Designing a minibinder for the bacterial nucleoid-associated protein E3V55_01005

Target sequence: MKFDIDNILQQAQKMQSQLEKVQKELEEVEVEGSAGGGMVTVKVNGKQELTAIKIEPEVLSEDVEMLEDLVLAAINQAISRSKQSAEEHMQKVTGGLMGNLPGGMKMPFPGS

Starting binder sequence: SPPSPGERSEDERLKRRVLRAFREEVREAERKLAVEEAKGNGSVEEWMARYKIAVLRMLIRQLEAL

The two are predicted to dock like this:
């Protein structure tokens, strides 16, 4: 019994290590959203954290409401691309592991 | 070789402590999942909670079968 319990504990530790690895690796993933033909660009990592914004000087001659709309559009595109990239990355890191769970259980893809 | 009676008692105590810990982890992950699902945005946190719940539930079943 103790060896079986220790093996189960090791599987739980492996799961936790895989989750930590996924979190760290997703911080390294980078995607970009843009709006206004590139007048506003936003960078987001794989955890949906905004890491950069660039606003072309030409957009500053527009009213503030247009700038706000372009920023929102760029952010929303970046977040959407981040979700897709994160899903692909999580599948790669966990591979077929979700399909290899006891009982053959698979995780559904969130939002895709 | 089969364990002595004293070893079985300690193993049963360990099994119950691990079961309790895993069940608490599942409940916590289920609470986190409910919060993330309410957001409706398919987050990494939602995916991770689902993965953690799935793995822990399978481990609990293995542990209960011992």
């Amino acid at each position: 019994m103790k060896f079986d319990i220790d093996n189960i504990l090791q599987q739980a530790q492996k799961m936790q290590s895989q989750l930590e690895k996924v979190q760290k690796e997703l911080e390294e993933v980078e995607v970009e959203g843009s709006a206004g033909g590139g007048m506003v660009t936003v960078k987001v990592n794989g955890k949906q954290e905004l890491t950069a914004i660039k606003i072309e000087p030409e957009v500053l001659s527009e009213d503030v409401e247009m700038l706000e709309d372009l920023v929102l559009a760029a952010i929303n595109q970046a977040i959407s691309r981040s979700k897709q990239s994160a899903e692909e990355h999580m599948q790669k890191v966990t591979g077929g592991l979700m399909g290899n769970l006891p009982g053959g259980m698979k995780m559904p893809f969130p939002g895709s | 070789s089969p364990p002595s009676p004293g070893e079985r008692s300690e193993d049963e105590r360990l099994k119950r402590r691990v079961l309790r810990a895993f069940r608490e982890e599942v409940r916590e992950a289920e609470r986190k999942l409910a919060v993330e699902e309410a957001k409706g945005n398919g987050s990494v946190e939602e995916w991770m909670a689902r993965y953690k719940i799935a793995v822990l539930r399978m481990l609990i079943r293995q542990l209960e079968a011992l």

All structures and effects on binding described here come from computation, and none from experiment.

What happens when the starting binder takes the substitutions Lys15Gly and Arg50Tyr?

Prediction: Binding is essentially unchanged, and the starting design remains the incumbent, the best so far. Old and new residues alike only graze the target, position 15 near its Ile5 and position 50 near its Met107.

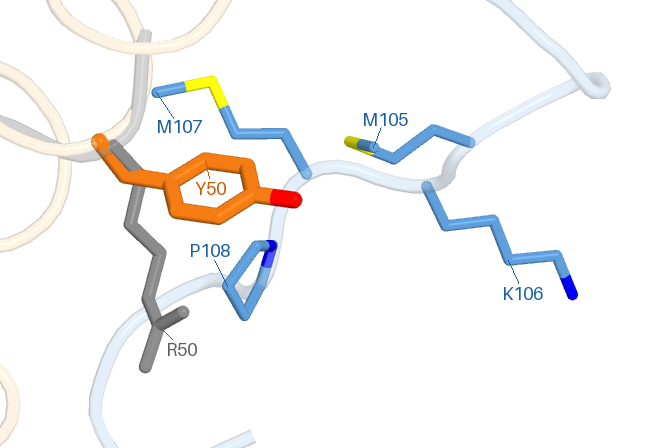
Arg50Tyr beside target Met105, Lys106, Met107 and Pro108, with the old side chain gray, the new one orange and target residues blue. These views use one predicted model apiece and draw its polar contacts as dashes; some don't hold up in repeat predictions, and the text doesn't count them.

How do Trp47Met and Met48Ser, in the binder's second helix, affect binding?

Prediction: The mutant ranks higher and becomes the incumbent. Trp47 lay against target Met90, Thr94 and Pro110, whereas methionine meets Ala86 and Glu87. Ser48 largely withdraws from target Leu19 and Gln23, and the backbone of binder Asn41 gains a hydrogen bond to target Gln48. Less bulk may let the helix settle differently.

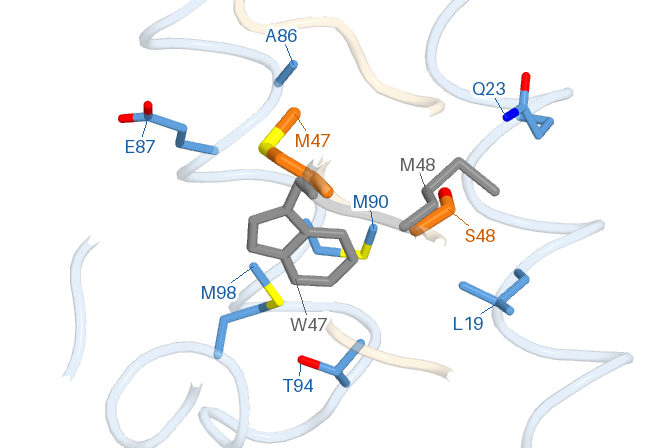
Trp47Met and Met48Ser with target Leu19, Gln23, Ala86, Glu87 and Met90.

What follows from Tyr51Gly with Leu59Ile?

Prediction: A far weaker binder is expected, so the incumbent stays. Tyr51 hydrogen-bonded to target Gln18 and nestled among Met15, Leu19, Thr94, Leu97 and Met98. Glycine probably leaves this largely hydrophobic patch unfilled and may loosen the helix. Ile59 keeps target Ala12 but loses Ile8 and Gln11.

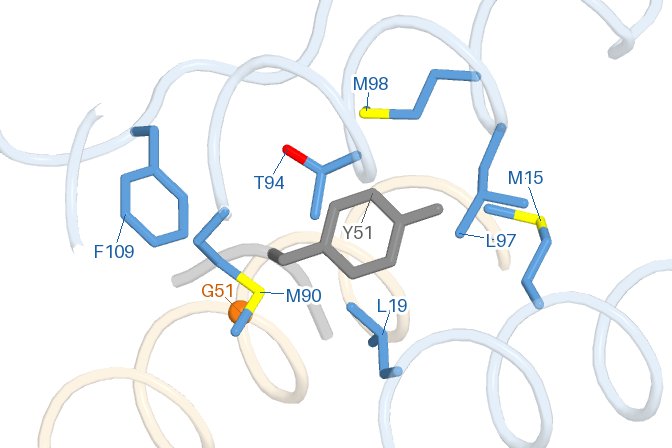
Tyr51Gly with target Met15, Leu19, Thr94, Leu97 and Met98.

How does the pair Glu45Arg and Lys52Ile fare?

Prediction: It ranks far lower and is dropped. Position 52 trades target Met15 for Leu19. Glu45 lay near target Lys47, while arginine finds no lasting contact, perhaps because like charges repel. Binder Asn41 also loses its backbone hydrogen bonds to target Gln48 and Lys83.

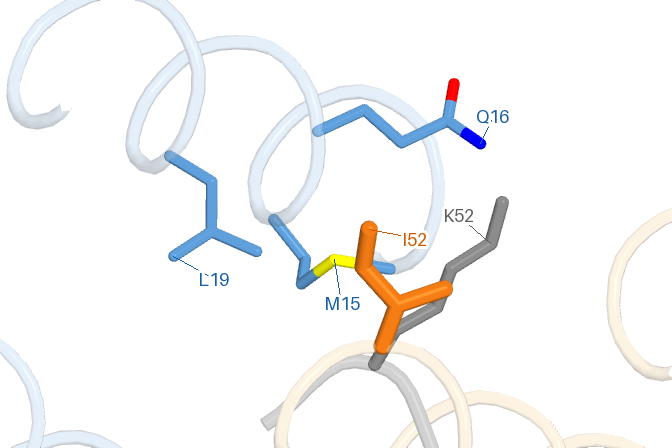
Lys52Ile with target Met15, Gln16 and Leu19.

What about Asn41Tyr, in the binder's loop, together with Glu45Lys?

Prediction: The pair is predicted to impair binding and is not kept. Tyr41 rests against target Gln48, but the backbone hydrogen bonds to Gln48 and Lys83 disappear. Lys45, like arginine, finds no steady partner, again suggesting that positive charge is unwelcome near target Lys47.

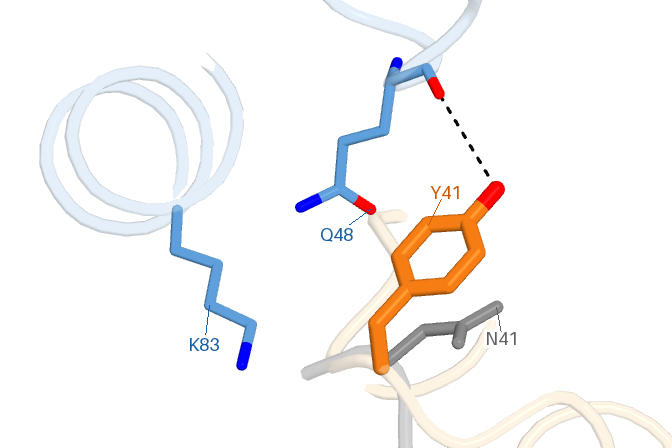
Asn41Tyr with target Gln48 and Lys83.

What do Lys15Gln and Arg61Thr do?

Prediction: They are predicted to be harmless, without displacing the incumbent. Gln15 lies against target Met1 just as lysine did, and neither residue at position 61 steadily engages the target.

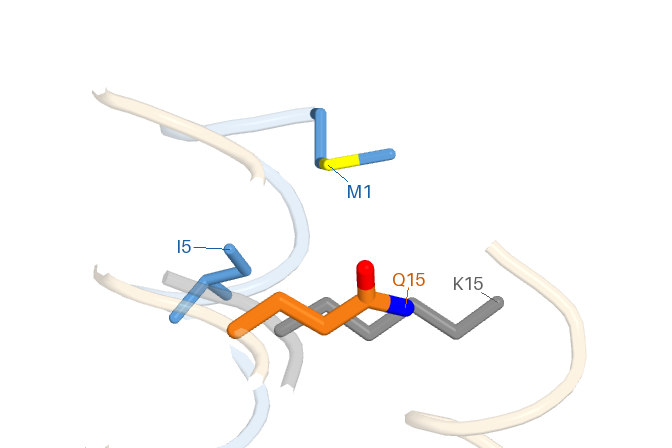
Lys15Gln with target Met1 and Ile5.

What if Tyr51Ile and Val55Tyr move the tyrosine one turn along the helix?

Prediction: This mutant is predicted to bind more tightly and becomes the incumbent. Val55 reached only target Met15, while the larger tyrosine also meets Gln11, Leu97, Leu101 and Met107. Ile51 gives up the hydrogen bond to target Gln18 but covers Leu19, Met90 and Thr94. Binder Ser48 and Lys52 gain hydrogen bonds to target Gln23 and Gln16, respectively. Together, the substitutions plausibly fit the hydrophobic surface better.

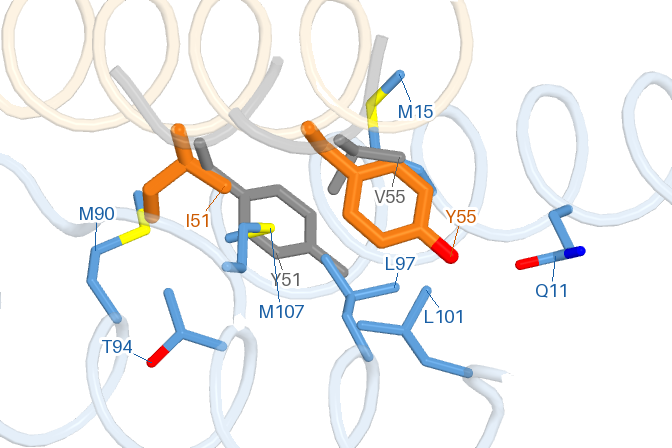
Tyr51Ile and Val55Tyr with target Gln11, Met15, Met90, Thr94, Leu97, Leu101 and Met107.

How does this incumbent respond to Ser48Phe and Tyr55Asn?

Prediction: Binding is expected to be much weaker, and both are discarded. Asn55 retains only target Met15. Phe48 exchanges the hydrogen bond to target Gln23 for packing against Leu19, Val22, Gln23, Leu26 and Met90. That added contact apparently cannot replace the tyrosine ring, and the bulk may itself disturb the fit.

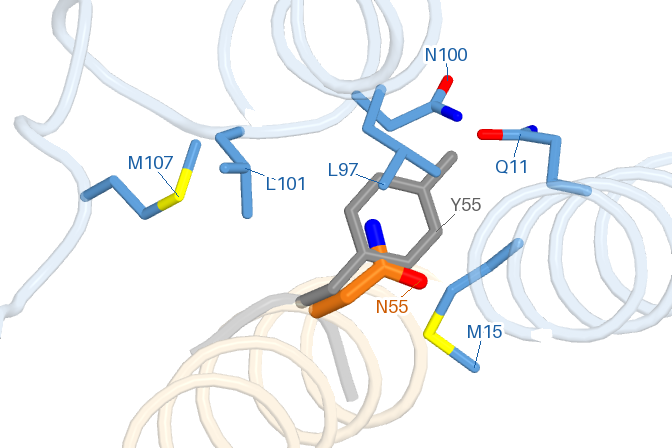
Tyr55Asn with target Gln11, Met15, Leu97, Leu101 and Met107.

Near the binder's C-terminus, what comes of Gln62Phe and Leu63Val?

Prediction: The mutant ranks about level, so the incumbent holds. Phe62 extends beyond target Met105 to Met107 and Pro108, but binder Tyr55 loses Met107. The shorter Val63 keeps target Ile8 and releases Ile5. Gains and losses may cancel.

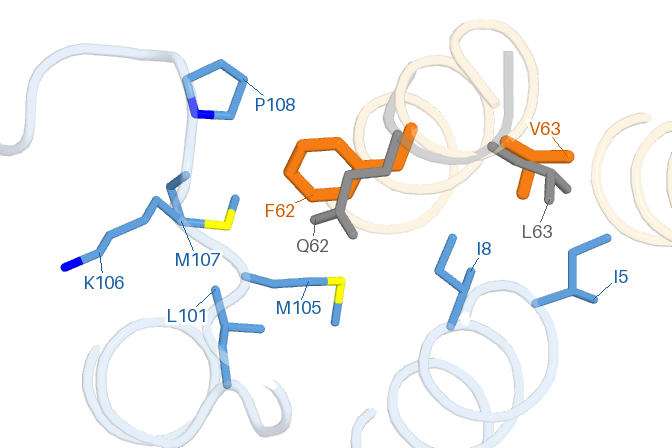
Gln62Phe and Leu63Val with target Ile5, Ile8, Met105, Met107 and Pro108.

Where do Arg50Asp and Ile51Phe leave the design?

Prediction: Modelled binding hardly moves, and neither is adopted. Asp50 gives up arginine's contact with target Pro110. Phe51 keeps target Leu19 and Thr94 and swaps Met90 for Leu97, Met98 and Met107, suggesting that this site accommodates different hydrophobic shapes.

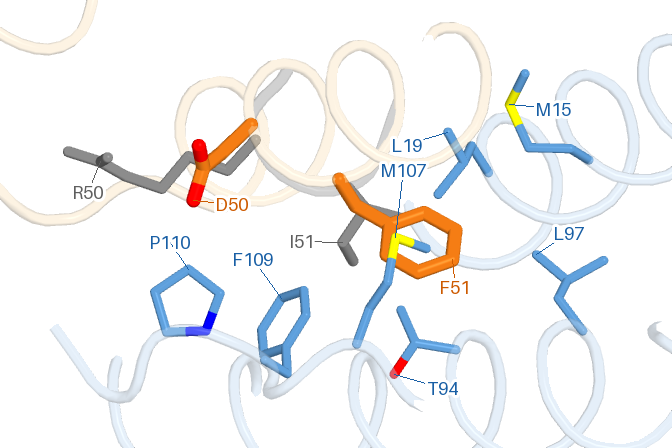
Ile51Phe and Arg50Asp with target Leu19, Thr94, Leu97, Met107 and Pro110.

What is the effect of Phe22Trp, in the first helix, with Leu59Met?

Prediction: The pair is predicted to be very harmful and is rejected. Trp22 meets target Ile8, Leu9 and Ala12 as phenylalanine did, while Met59 keeps Ile8 and Gln11 but loses Ala12. Such modest contact changes do not explain so large a drop.

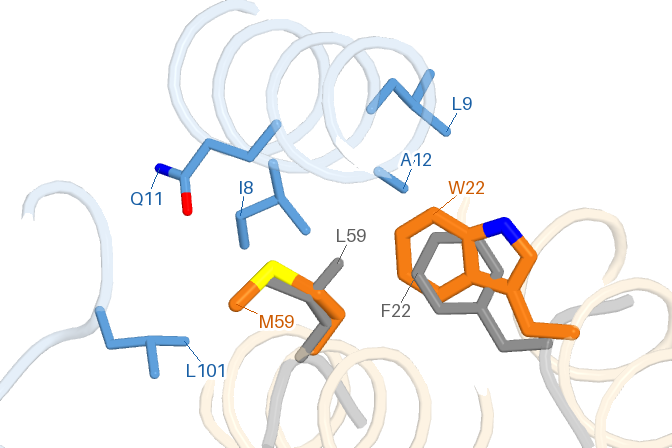
Phe22Trp and Leu59Met with target Ile8, Leu9, Gln11 and Ala12.

How does a mutant carrying Lys52Gly and Leu56Met compare?

Prediction: It ranks lower, leaving the incumbent in place. Lysine offered both a hydrocarbon stem against target Met15 and a hydrogen bond to Gln16, and glycine supplies neither. Met56 preserves leucine's contact with target Met15, although the two substitutions' effects cannot be separated.

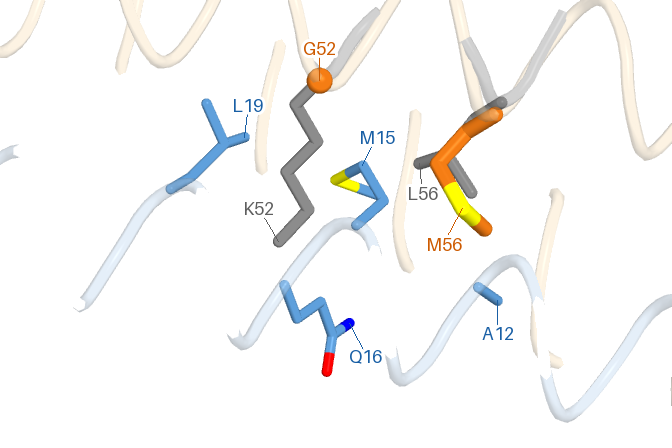
Lys52Gly and Leu56Met with target Ala12, Met15, Gln16 and Leu19.

Where the loop joins the second helix, what do Ser43Phe and Val44Tyr bring?

Prediction: The mutant is predicted to bind far more weakly and is set aside. Phe43 leans on target Gln48, and Tyr44 hydrogen-bonds to the backbone of target Leu19 while touching Gln23, Leu26 and Met90. However, binder Asn41 and Gly42 lose their backbone hydrogen bonds to target Gln48, and Ser48 loses its bond to target Gln23. The rings may push this region out of position.

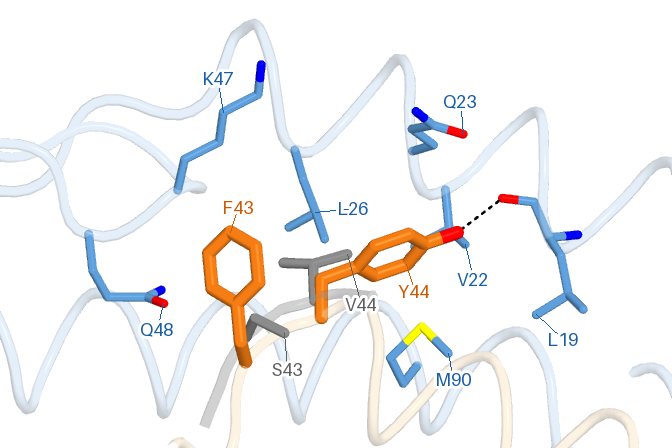
Val44Tyr and Ser43Phe with target Leu19, Gln23, Leu26, Gln48 and Met90.

What results from Leu59Phe and Gln62His?

Prediction: A weaker binder is expected, so the incumbent continues. Phe59 keeps leucine's target partners, Ile8, Gln11 and Ala12, while position 62 shifts from target Met105 to Ile8. Binder Tyr55 loses target Gln11 and Leu101, possibly through crowding by the neighboring ring.

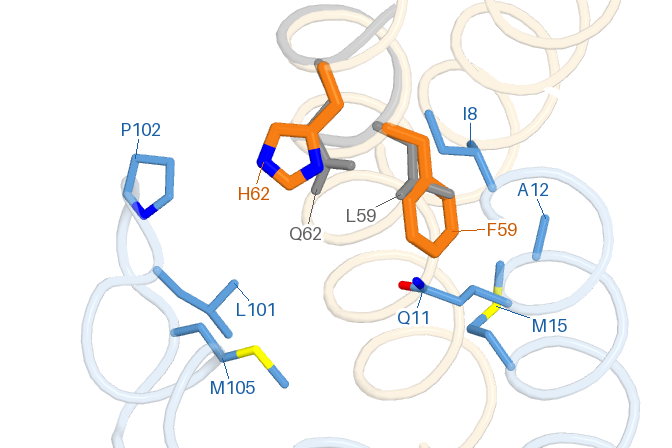
Leu59Phe and Gln62His with target Ile8, Gln11, Ala12, Leu101 and Met105.

How do Ile51Val and Ala54Gly play out?

Prediction: The ranking is much the same, and the incumbent is retained. Valine still reaches target Leu19, Met90 and Thr94, so a smaller hydrophobic side chain seems sufficient alongside Tyr55. Position 54 only skims target Met107 and Pro108 with either residue.

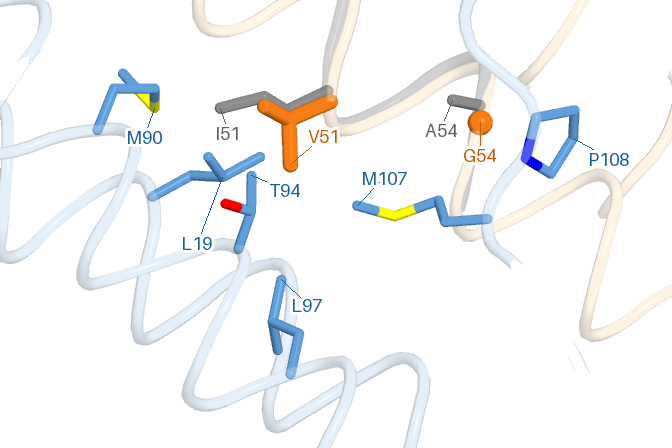
Ile51Val and Ala54Gly with target Leu19, Met90, Thr94, Met107 and Pro108.

What happens with Leu14Met and Met47Arg?

Prediction: These substitutions are predicted to impair binding and are left out. Met14 preserves the contact with target Ile5. Arg47 keeps target Met90 but loses Ala86 and Glu87, despite the glutamate's opposite charge, and binder Ile51 loses Met90. An uncharged side chain may suit position 47 better.

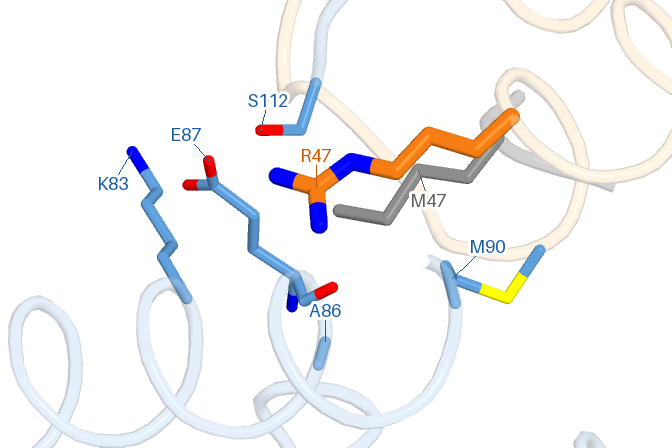
Met47Arg with target Lys83, Ala86, Glu87 and Met90.

The best design overall carries Trp47Met, Met48Ser, Tyr51Ile and Val55Tyr. It ranks far higher than the start, and its interface is confidently predicted.

Final binder sequence: SPPSPGERSEDERLKRRVLRAFREEVREAERKLAVEEAKGNGSVEEMSARIKIAYLRMLIRQLEAL

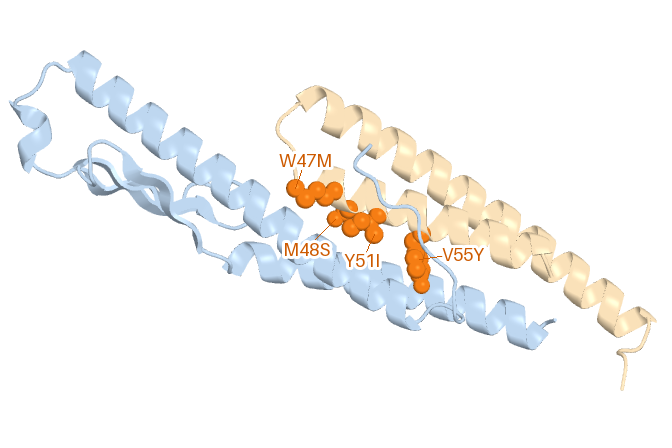
The final complex, with the target pale blue, the binder pale orange and side chains that differ from the start as orange spheres.

The predictions favor a hydrophobic binder face edged with polar contacts, although paired substitutions make each position's preference an inference. At its center, Tyr55 spans target Met15, Leu97, Leu101 and Met107, beside isoleucine, valine or phenylalanine at binder position 51. Binder Phe22 and Leu59 cover target Ile8 and Ala12, and every mutant replacing Leu59 ranks lower. Near the loop, the favored residues are compact Val44, flexible Met47 and small, polar Ser48.

The polar links to preserve run from binder Ser48 to target Gln23, from Lys52 to target Gln16, and from the backbone of Asn41 and Gly42 to target Gln48, along with a salt bridge from Glu45 to target Lys47. The predictions disfavor glycine at binder positions 51 and 52, asparagine at 55, positive charge at 45 or 47, and aromatic bulk around the loop, even when it adds contacts.